# Mutating a nanobody against a Pseudomonas DUF3757 protein

Target, a DUF3757 domain-containing protein from an unclassified Pseudomonas: MLDAPKPSNGVLPMRSFSLAAAVAVLVMSEQALAATCPATSDIEQRASESGGFLYAAKGNWRGENPSAGKEDLPTLKFVNAKITDQAVICRYEGGTAAFLSLSRPTTAKATGSAWKNNTCEGEVGSCAFD

Starting nanobody, numbered sequentially along its chain: QVQLVESGGGLVQAGGSLRLSCAASGSIFELIEMGWYRQAPGKQRELVAVIDDVGHTKYADSVEGRSTISSDNAKNTVYLQLSSLKPEDTAVYYCNAFFESKGYPFEFKHYWGQGTQVTVSS

Here is the predicted structure of the unmutated complex.
């Protein structure tokens, strides 16, 4: 497996080392998994003073829909993702007029199996990136 | 800065058609999506149609089947064809665009045009 410290009881936070350091590879395992677009349950909303809603999710995701209603968010489903030179963009759609483009300013590389030309229209798990 | 310019509004009889255009210009790095919203006097602004940069569209129920949104991404321009117009379609129509702007720090914002009046007479 990794050359990480042996699993021993009480090894404990080897000073946090055991929490942070290891793991680029597992090949298999604890290593950082590729990221995906946020699940809609992880998206928070706040009414905008100019109408509609503002959106955010952990990981510096941001979005706005200027005509959204409060009830739109729970109806949203992932539709596609796009990688640009400066960001990842996630598109969601739901009920009759419900949609959201959520963006994360980052550089990323496509890793999931459904990417074509930095655009991905598969299931969210097939649209992973790192 | 990004600027949006709408055109194609005007007075039309019920049952008629109009084609609205919106061209975006300025320091644009990447177009993400564009769309049309409308606001009638005394009402809240509402979605009409939106299209993303891969051609995926969404329409409000009130215009589905009577409208077509399309884009020319090379010109950063979006079009809305409205047909079978009704008096209740009377409103100011606003173009809205979601762009990744050039520069650091870059921004992702919705930008608005000035609006174009559509009036449908009976």

All structures and binding outcomes here are computed rather than measured.

1. What does Val54Leu + His56Arg do in CDR2? The pair is predicted to boost binding and becomes the reference, the design that new mutations are made on and compared with. Arg56 stays against target Val79 and replaces histidine's hydrogen bond to target Glu93 with a salt bridge. Position 54 only grazes the target either way, so the charge pair is the likelier cause, though it is not tested alone.

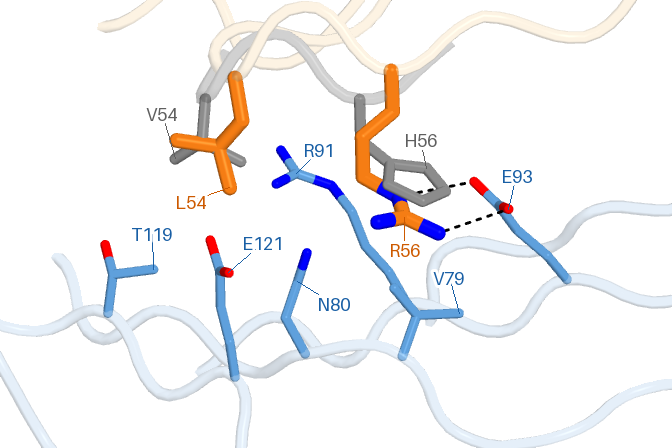
Val54Leu + His56Arg near target Val79, Asn80 and Glu93, with old side chains gray, new ones orange and target residues blue. These views use one predicted model apiece and draw its polar contacts as dashes; the discussion ignores those that don't recur across predictions.

2. How does Glu30Arg + Phe98Tyr fare? It is predicted to boost binding greatly, and both mutations are carried forward. In CDR1, position 30 gives up a salt bridge to target Lys82 but still touches target Thr84. In CDR3, Phe98 rests on target Ser101, whereas Tyr98 only brushes it. Binder Lys58 gains contact with target Phe99, but these changes do not explain so large a gain, and neither mutation can be credited alone.

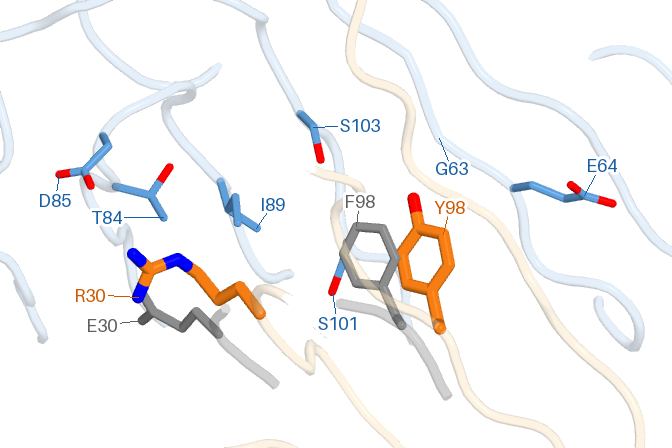
Glu30Arg + Phe98Tyr with target Thr84, Asp85, Ser101 and Ser103.

3. What happens with Tyr98Glu? This mutation is predicted to be severely damaging and is dropped. Tyrosine only skims target Gly63, Ser101 and Ser103, yet the glutamate variant cannot be placed reliably on the target. One possible reason is the cost of partly burying a charge where an aromatic ring sat.

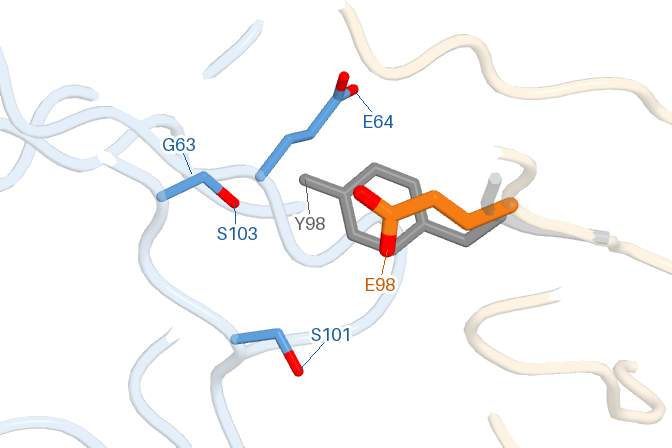
Tyr98Glu laid onto the earlier design's pose, near target Gly63, Glu64, Ser101 and Ser103.

4. What does Phe108Tyr do in CDR3? It is predicted to diminish binding sharply, so Phe108 stays. Both rings lie against target Ala87 and Ser103, leaving the loss unexplained by contacts. The added hydroxyl may lack room or a hydrogen-bonding partner.

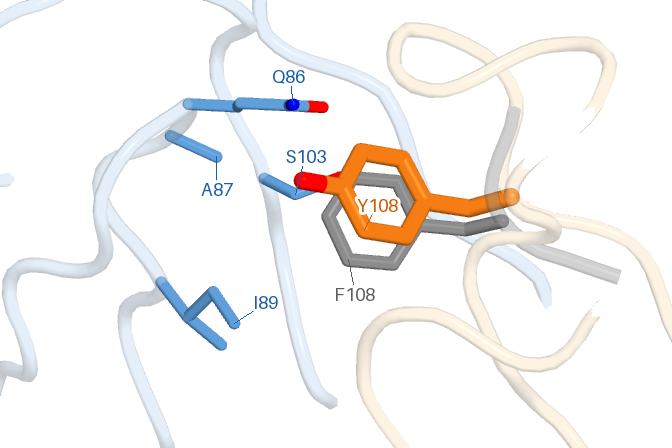
Phe108Tyr beside target Ala87, Ile89 and Ser103.

5. How about Arg30Lys + Glu33Thr? The combination is predicted to be very damaging, and the reference stands. Lys30 keeps the contact with target Thr84 but puts its positive charge near target Lys82. Thr33 loses glutamate's salt bridge to target Arg91 and its contact with target Phe99, although binder Asp53 now pairs with that arginine. Either the repulsion or the lost contacts could be responsible.

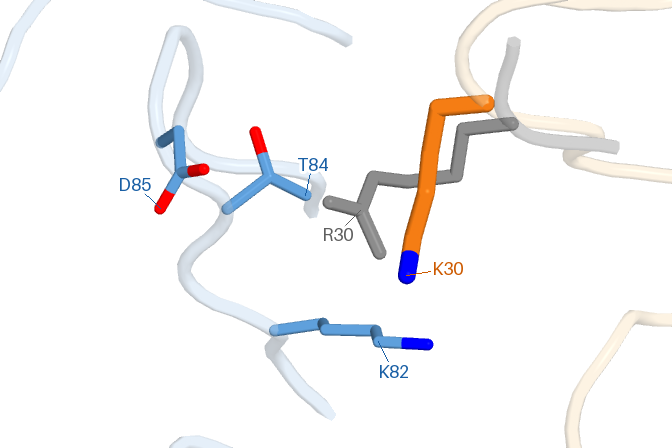
Arg30Lys near target Lys82, Thr84 and Asp85.

6. What is the effect of Phe106Val in CDR3? Valine is predicted to be advantageous and joins the reference. It touches target Gln86 and Pro105, just as the ring does. Elsewhere, binder Arg30 gains a salt bridge to target Asp85, while binder Glu100 comes close to that same negative charge. The smaller side chain may let the loops settle differently.

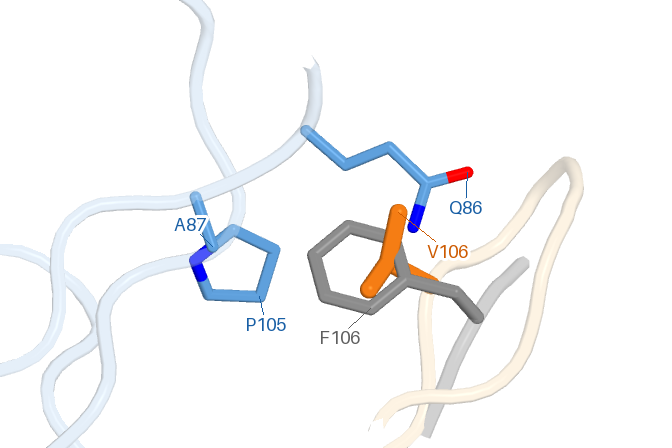
Phe106Val with target Gln86, Ala87 and Pro105.

7. Does Ile32Leu in CDR1 make a difference? It is predicted to diminish binding greatly and is discarded. Both isomers touch target Ile89. Binder Arg45 loses its hydrogen bond to the backbone of target Pro66, while binder Asp52 gains a salt bridge to target Arg91. Moving the side chain's branch point may disturb the wider fit.

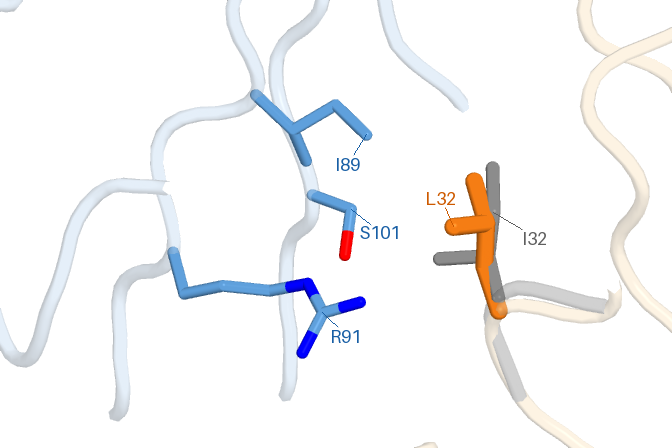
Ile32Leu beside target Ile89, Arg91 and Ser101.

8. What comes of Leu54Ile + Phe108Ile? Together they are predicted to be severely damaging, and neither is kept. The variant has no dependable modelled pose. In the reference, Leu54 is peripheral while Phe108 spans target Ala87, Ile89, Ser103 and Pro105. Losing that broad ring is the likelier cause, though the two mutations are not separated.

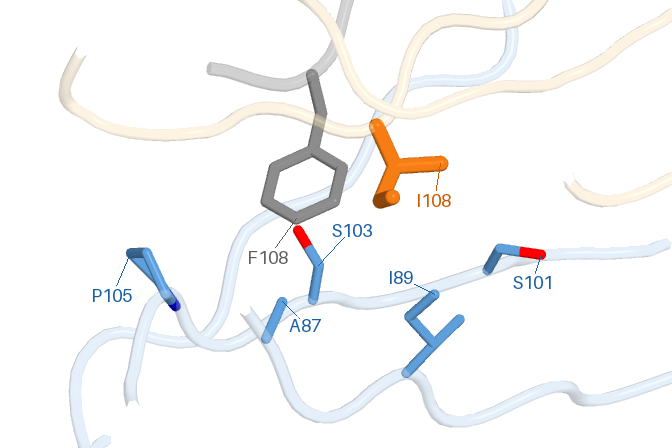
Phe108Ile with target Ala87, Ile89, Ser103 and Pro105.

9. How does Lys58Asn play out in CDR2? Asparagine is predicted to diminish binding, so lysine remains. Lys58 lies along target Glu93 and Ala97 and hydrogen-bonds to the backbone of target Gly94. The shorter Asn58 instead bonds to target Arg91 and touches target Phe99. Binder Arg56 also ends up near target Arg91, so repulsion may add to the loss of reach.

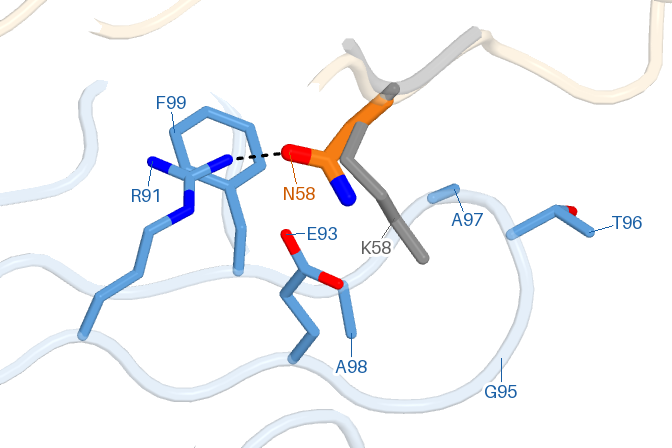
Lys58Asn among target Arg91, Glu93, Ala97 and Phe99.

10. What does Leu54Ala change? It is predicted to be tolerated, with no real gain, and the reference keeps leucine. Leu54 only brushes target Asn80, Lys82 and Thr119, and alanine makes no lasting contact. This suggests that the side chain contributes little, and points again to Arg56 in step 1.

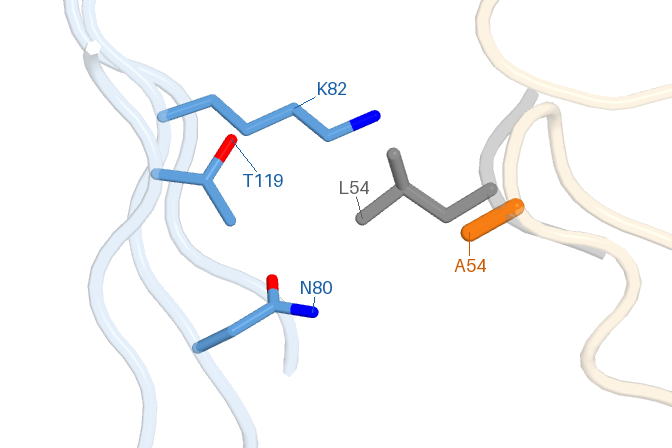
Leu54Ala near target Asn80, Lys82 and Thr119.

11. Where does Lys58His + Lys102His lead? Predicted binding is about the same, so the reference is unchanged. His58 trades the backbone bond to target Gly94 for a hydrogen bond to target Glu93 and contact with target Phe99. Position 102 hardly reaches target Gln86 in either form. Binder Arg30 loses its salt bridge while binder Asp52 gains one, so the changes may cancel.

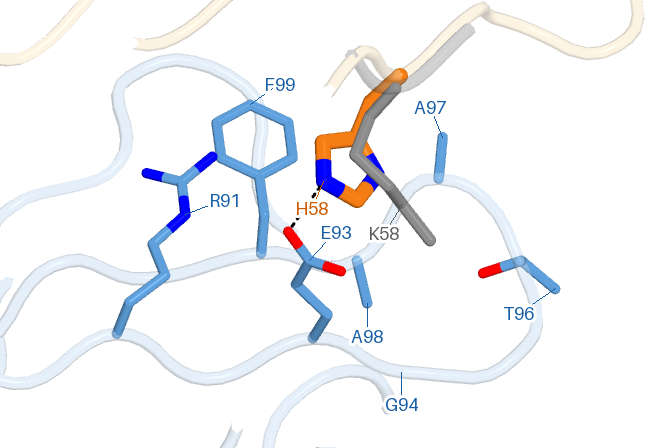
Lys58His with target Glu93, Gly94 and Phe99.

12. And what of Arg56His + Lys102His? This pair is predicted to be damaging and is set aside. His56 only skims target Val79 and Glu93, giving up arginine's salt bridge, and binder Arg30 loses its bridge to target Asp85. His102 remains marginal and also appears in the neutral step 11, which suggests that position 56 is responsible.

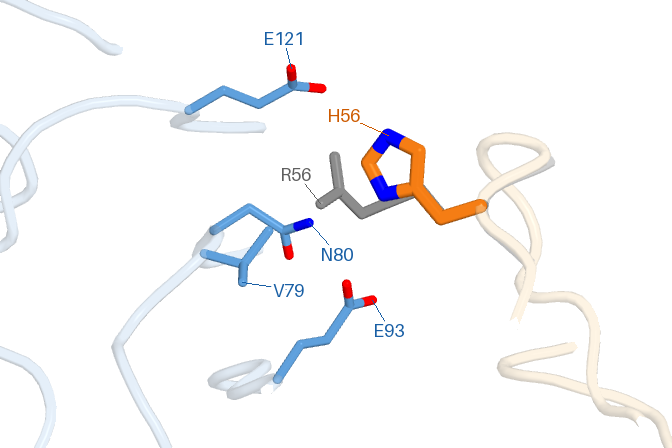
Arg56His beside target Val79, Asn80 and Glu93.

13. How does Lys58Tyr compare? Tyrosine is predicted to be tolerated but no better, and is not adopted. It keeps contact with target Glu93, loses target Gly94 and Ala97, and reaches target Phe99. Target Arg91 switches partners from binder Glu33 to binder Asp52 and Asp53. As with histidine, a ring may make up for the lost backbone bond.

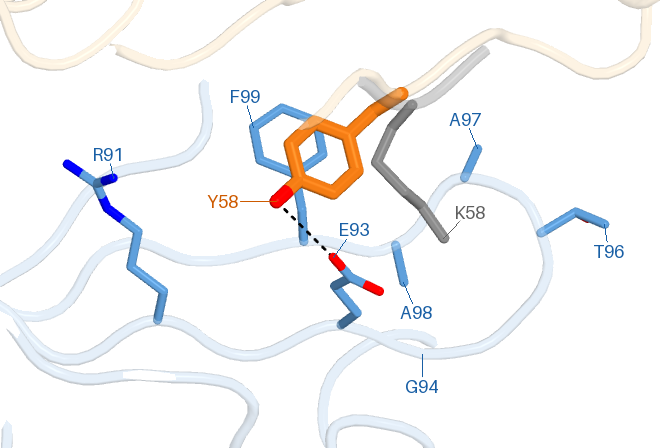
Lys58Tyr among target Arg91, Glu93 and Phe99.

14. What follows from Asn96Tyr at the base of CDR3? It is predicted to diminish binding steeply, so Asn96 stays. Asparagine has no stable target contact, whereas tyrosine reaches target Pro66. However, binder Arg45 loses its hydrogen bond to that proline's backbone, and binder Glu100 loses one to target Thr84. The added bulk may push the surfaces out of register.

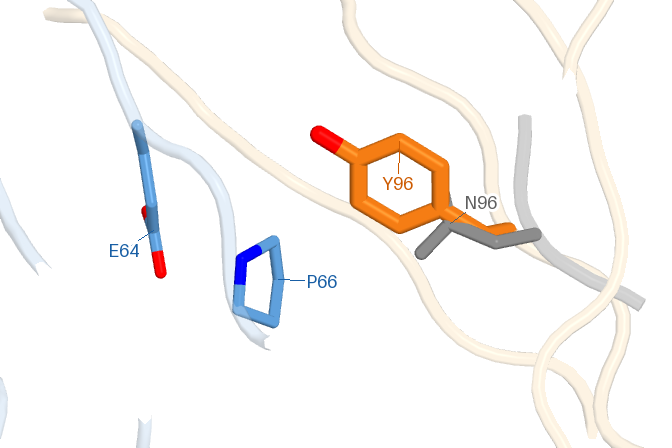
Asn96Tyr near target Glu64 and Pro66.

15. What does His110Arg bring to CDR3? The swap is predicted to be highly damaging and is rejected. His110 nestles against target Glu64 and Pro66 and hydrogen-bonds to the glutamate's backbone. Arginine might seem a natural partner for that acid, but no trustworthy pose emerges. The site may need a compact ring more than a positive charge.

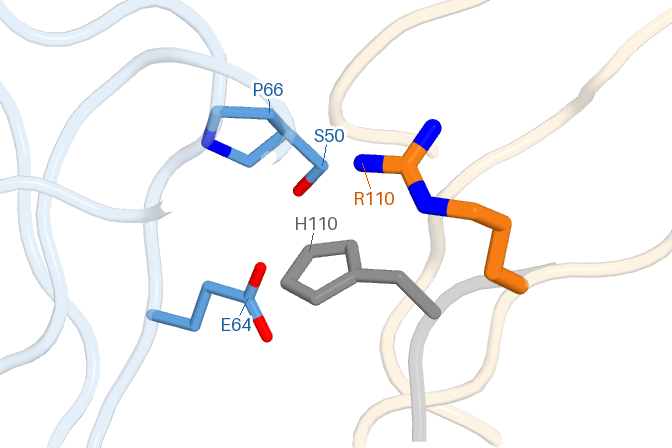
His110Arg with target Ser50, Glu64 and Pro66.

16. How does Leu54Met + Phe108Leu turn out? The two are predicted to diminish binding, and the reference holds. Met54 makes fuller contact than leucine, meeting target Lys82, Thr119 and Glu121. Leu108 keeps target Ser103 but loses target Ala87, Ile89 and Pro105. That lost hydrophobic coverage probably outweighs the gain, though several contacts shift elsewhere too.

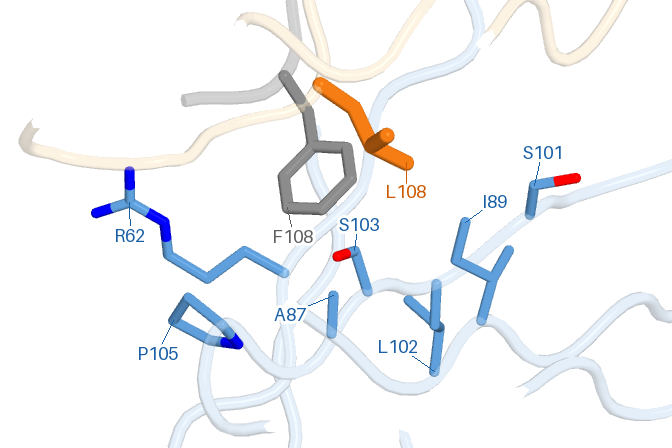
Phe108Leu beside target Ala87, Ile89, Ser103 and Pro105.

17. What results from Tyr59Val + Gly103Arg? The pair is predicted to be neutral and is not carried forward. Position 59 only grazes target Thr96 and Ala97 with either side chain. Arg103 loses glycine's backbone hydrogen bond to target Gln86, and binder Phe29 also parts from that glutamine, apparently at little net cost.

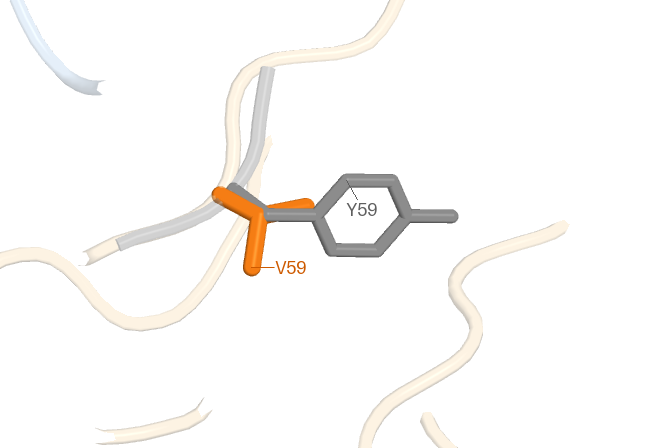
Tyr59Val, with no target residue close enough to be drawn.

18. What does Asn96Leu do? Leucine is predicted to be severely damaging, leaving the reference in place. Unlike asparagine it touches target Pro66, but binder Arg45 loses its hydrogen bonds to the backbone of target Ser50 and Pro66. The echo of step 14 suggests that a larger, greasier residue here disrupts more than it adds.

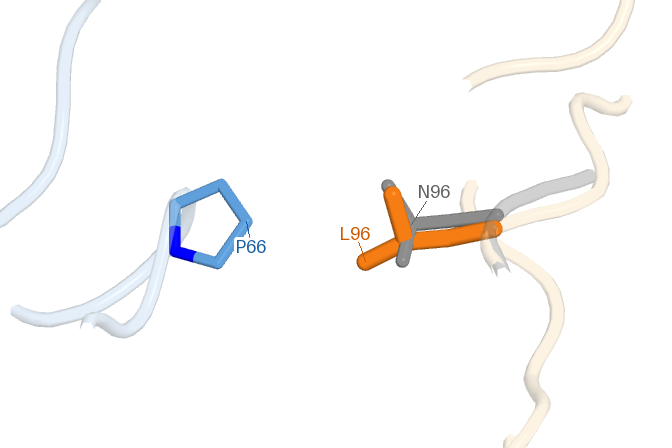
Asn96Leu next to target Pro66.

The best design overall is the reference from step 6, which carries Glu30Arg + Val54Leu + His56Arg + Phe98Tyr + Phe106Val and is predicted to bind far better than the starting nanobody.

Final sequence: QVQLVESGGGLVQAGGSLRLSCAASGSIFRLIEMGWYRQAPGKQRELVAVIDDLGRTKYADSVEGRSTISSDNAKNTVYLQLSSLKPEDTAVYYCNAYFESKGYPVEFKHYWGQGTQVTVSS

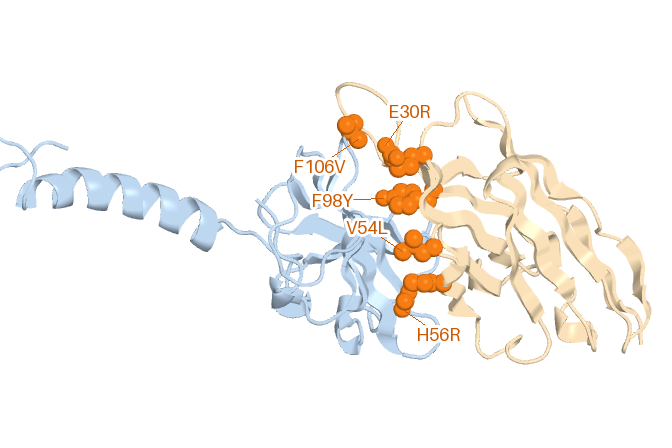
The final complex, with the target pale blue, the binder pale orange and side chains that differ from the start as orange spheres.

The predictions favor a binder that matches this target's hydrophobic surface closely in shape. Binder Phe108 covers target Ala87, Ile89, Ser103 and Pro105, and binder Ile32 also meets target Ile89. Even close relatives, tyrosine at 108 or leucine at 32, fare much worse. At binder position 106, valine is preferred to phenylalanine.

Among charged residues, the predictions favor binder Arg56 against target Glu93. The best design also pairs binder Glu33, Asp53 and Arg30 with target Arg91, Lys82 and Asp85, respectively, though their separate contributions are untested. Binder position 58 accepts lysine, histidine or tyrosine, all of which reach target Glu93, while asparagine does less well. Binder positions 54, 59, 102 and 103 appear more forgiving.

Around target Pro66, the favored arrangement keeps binder His110 and the framework residues Tyr37, Arg45 and Trp112 in contact, with a small, polar Asn96 staying clear. The predictions argue against hydrophobic bulk at binder position 96, arginine at 110, and glutamate in place of the aromatic ring at 98.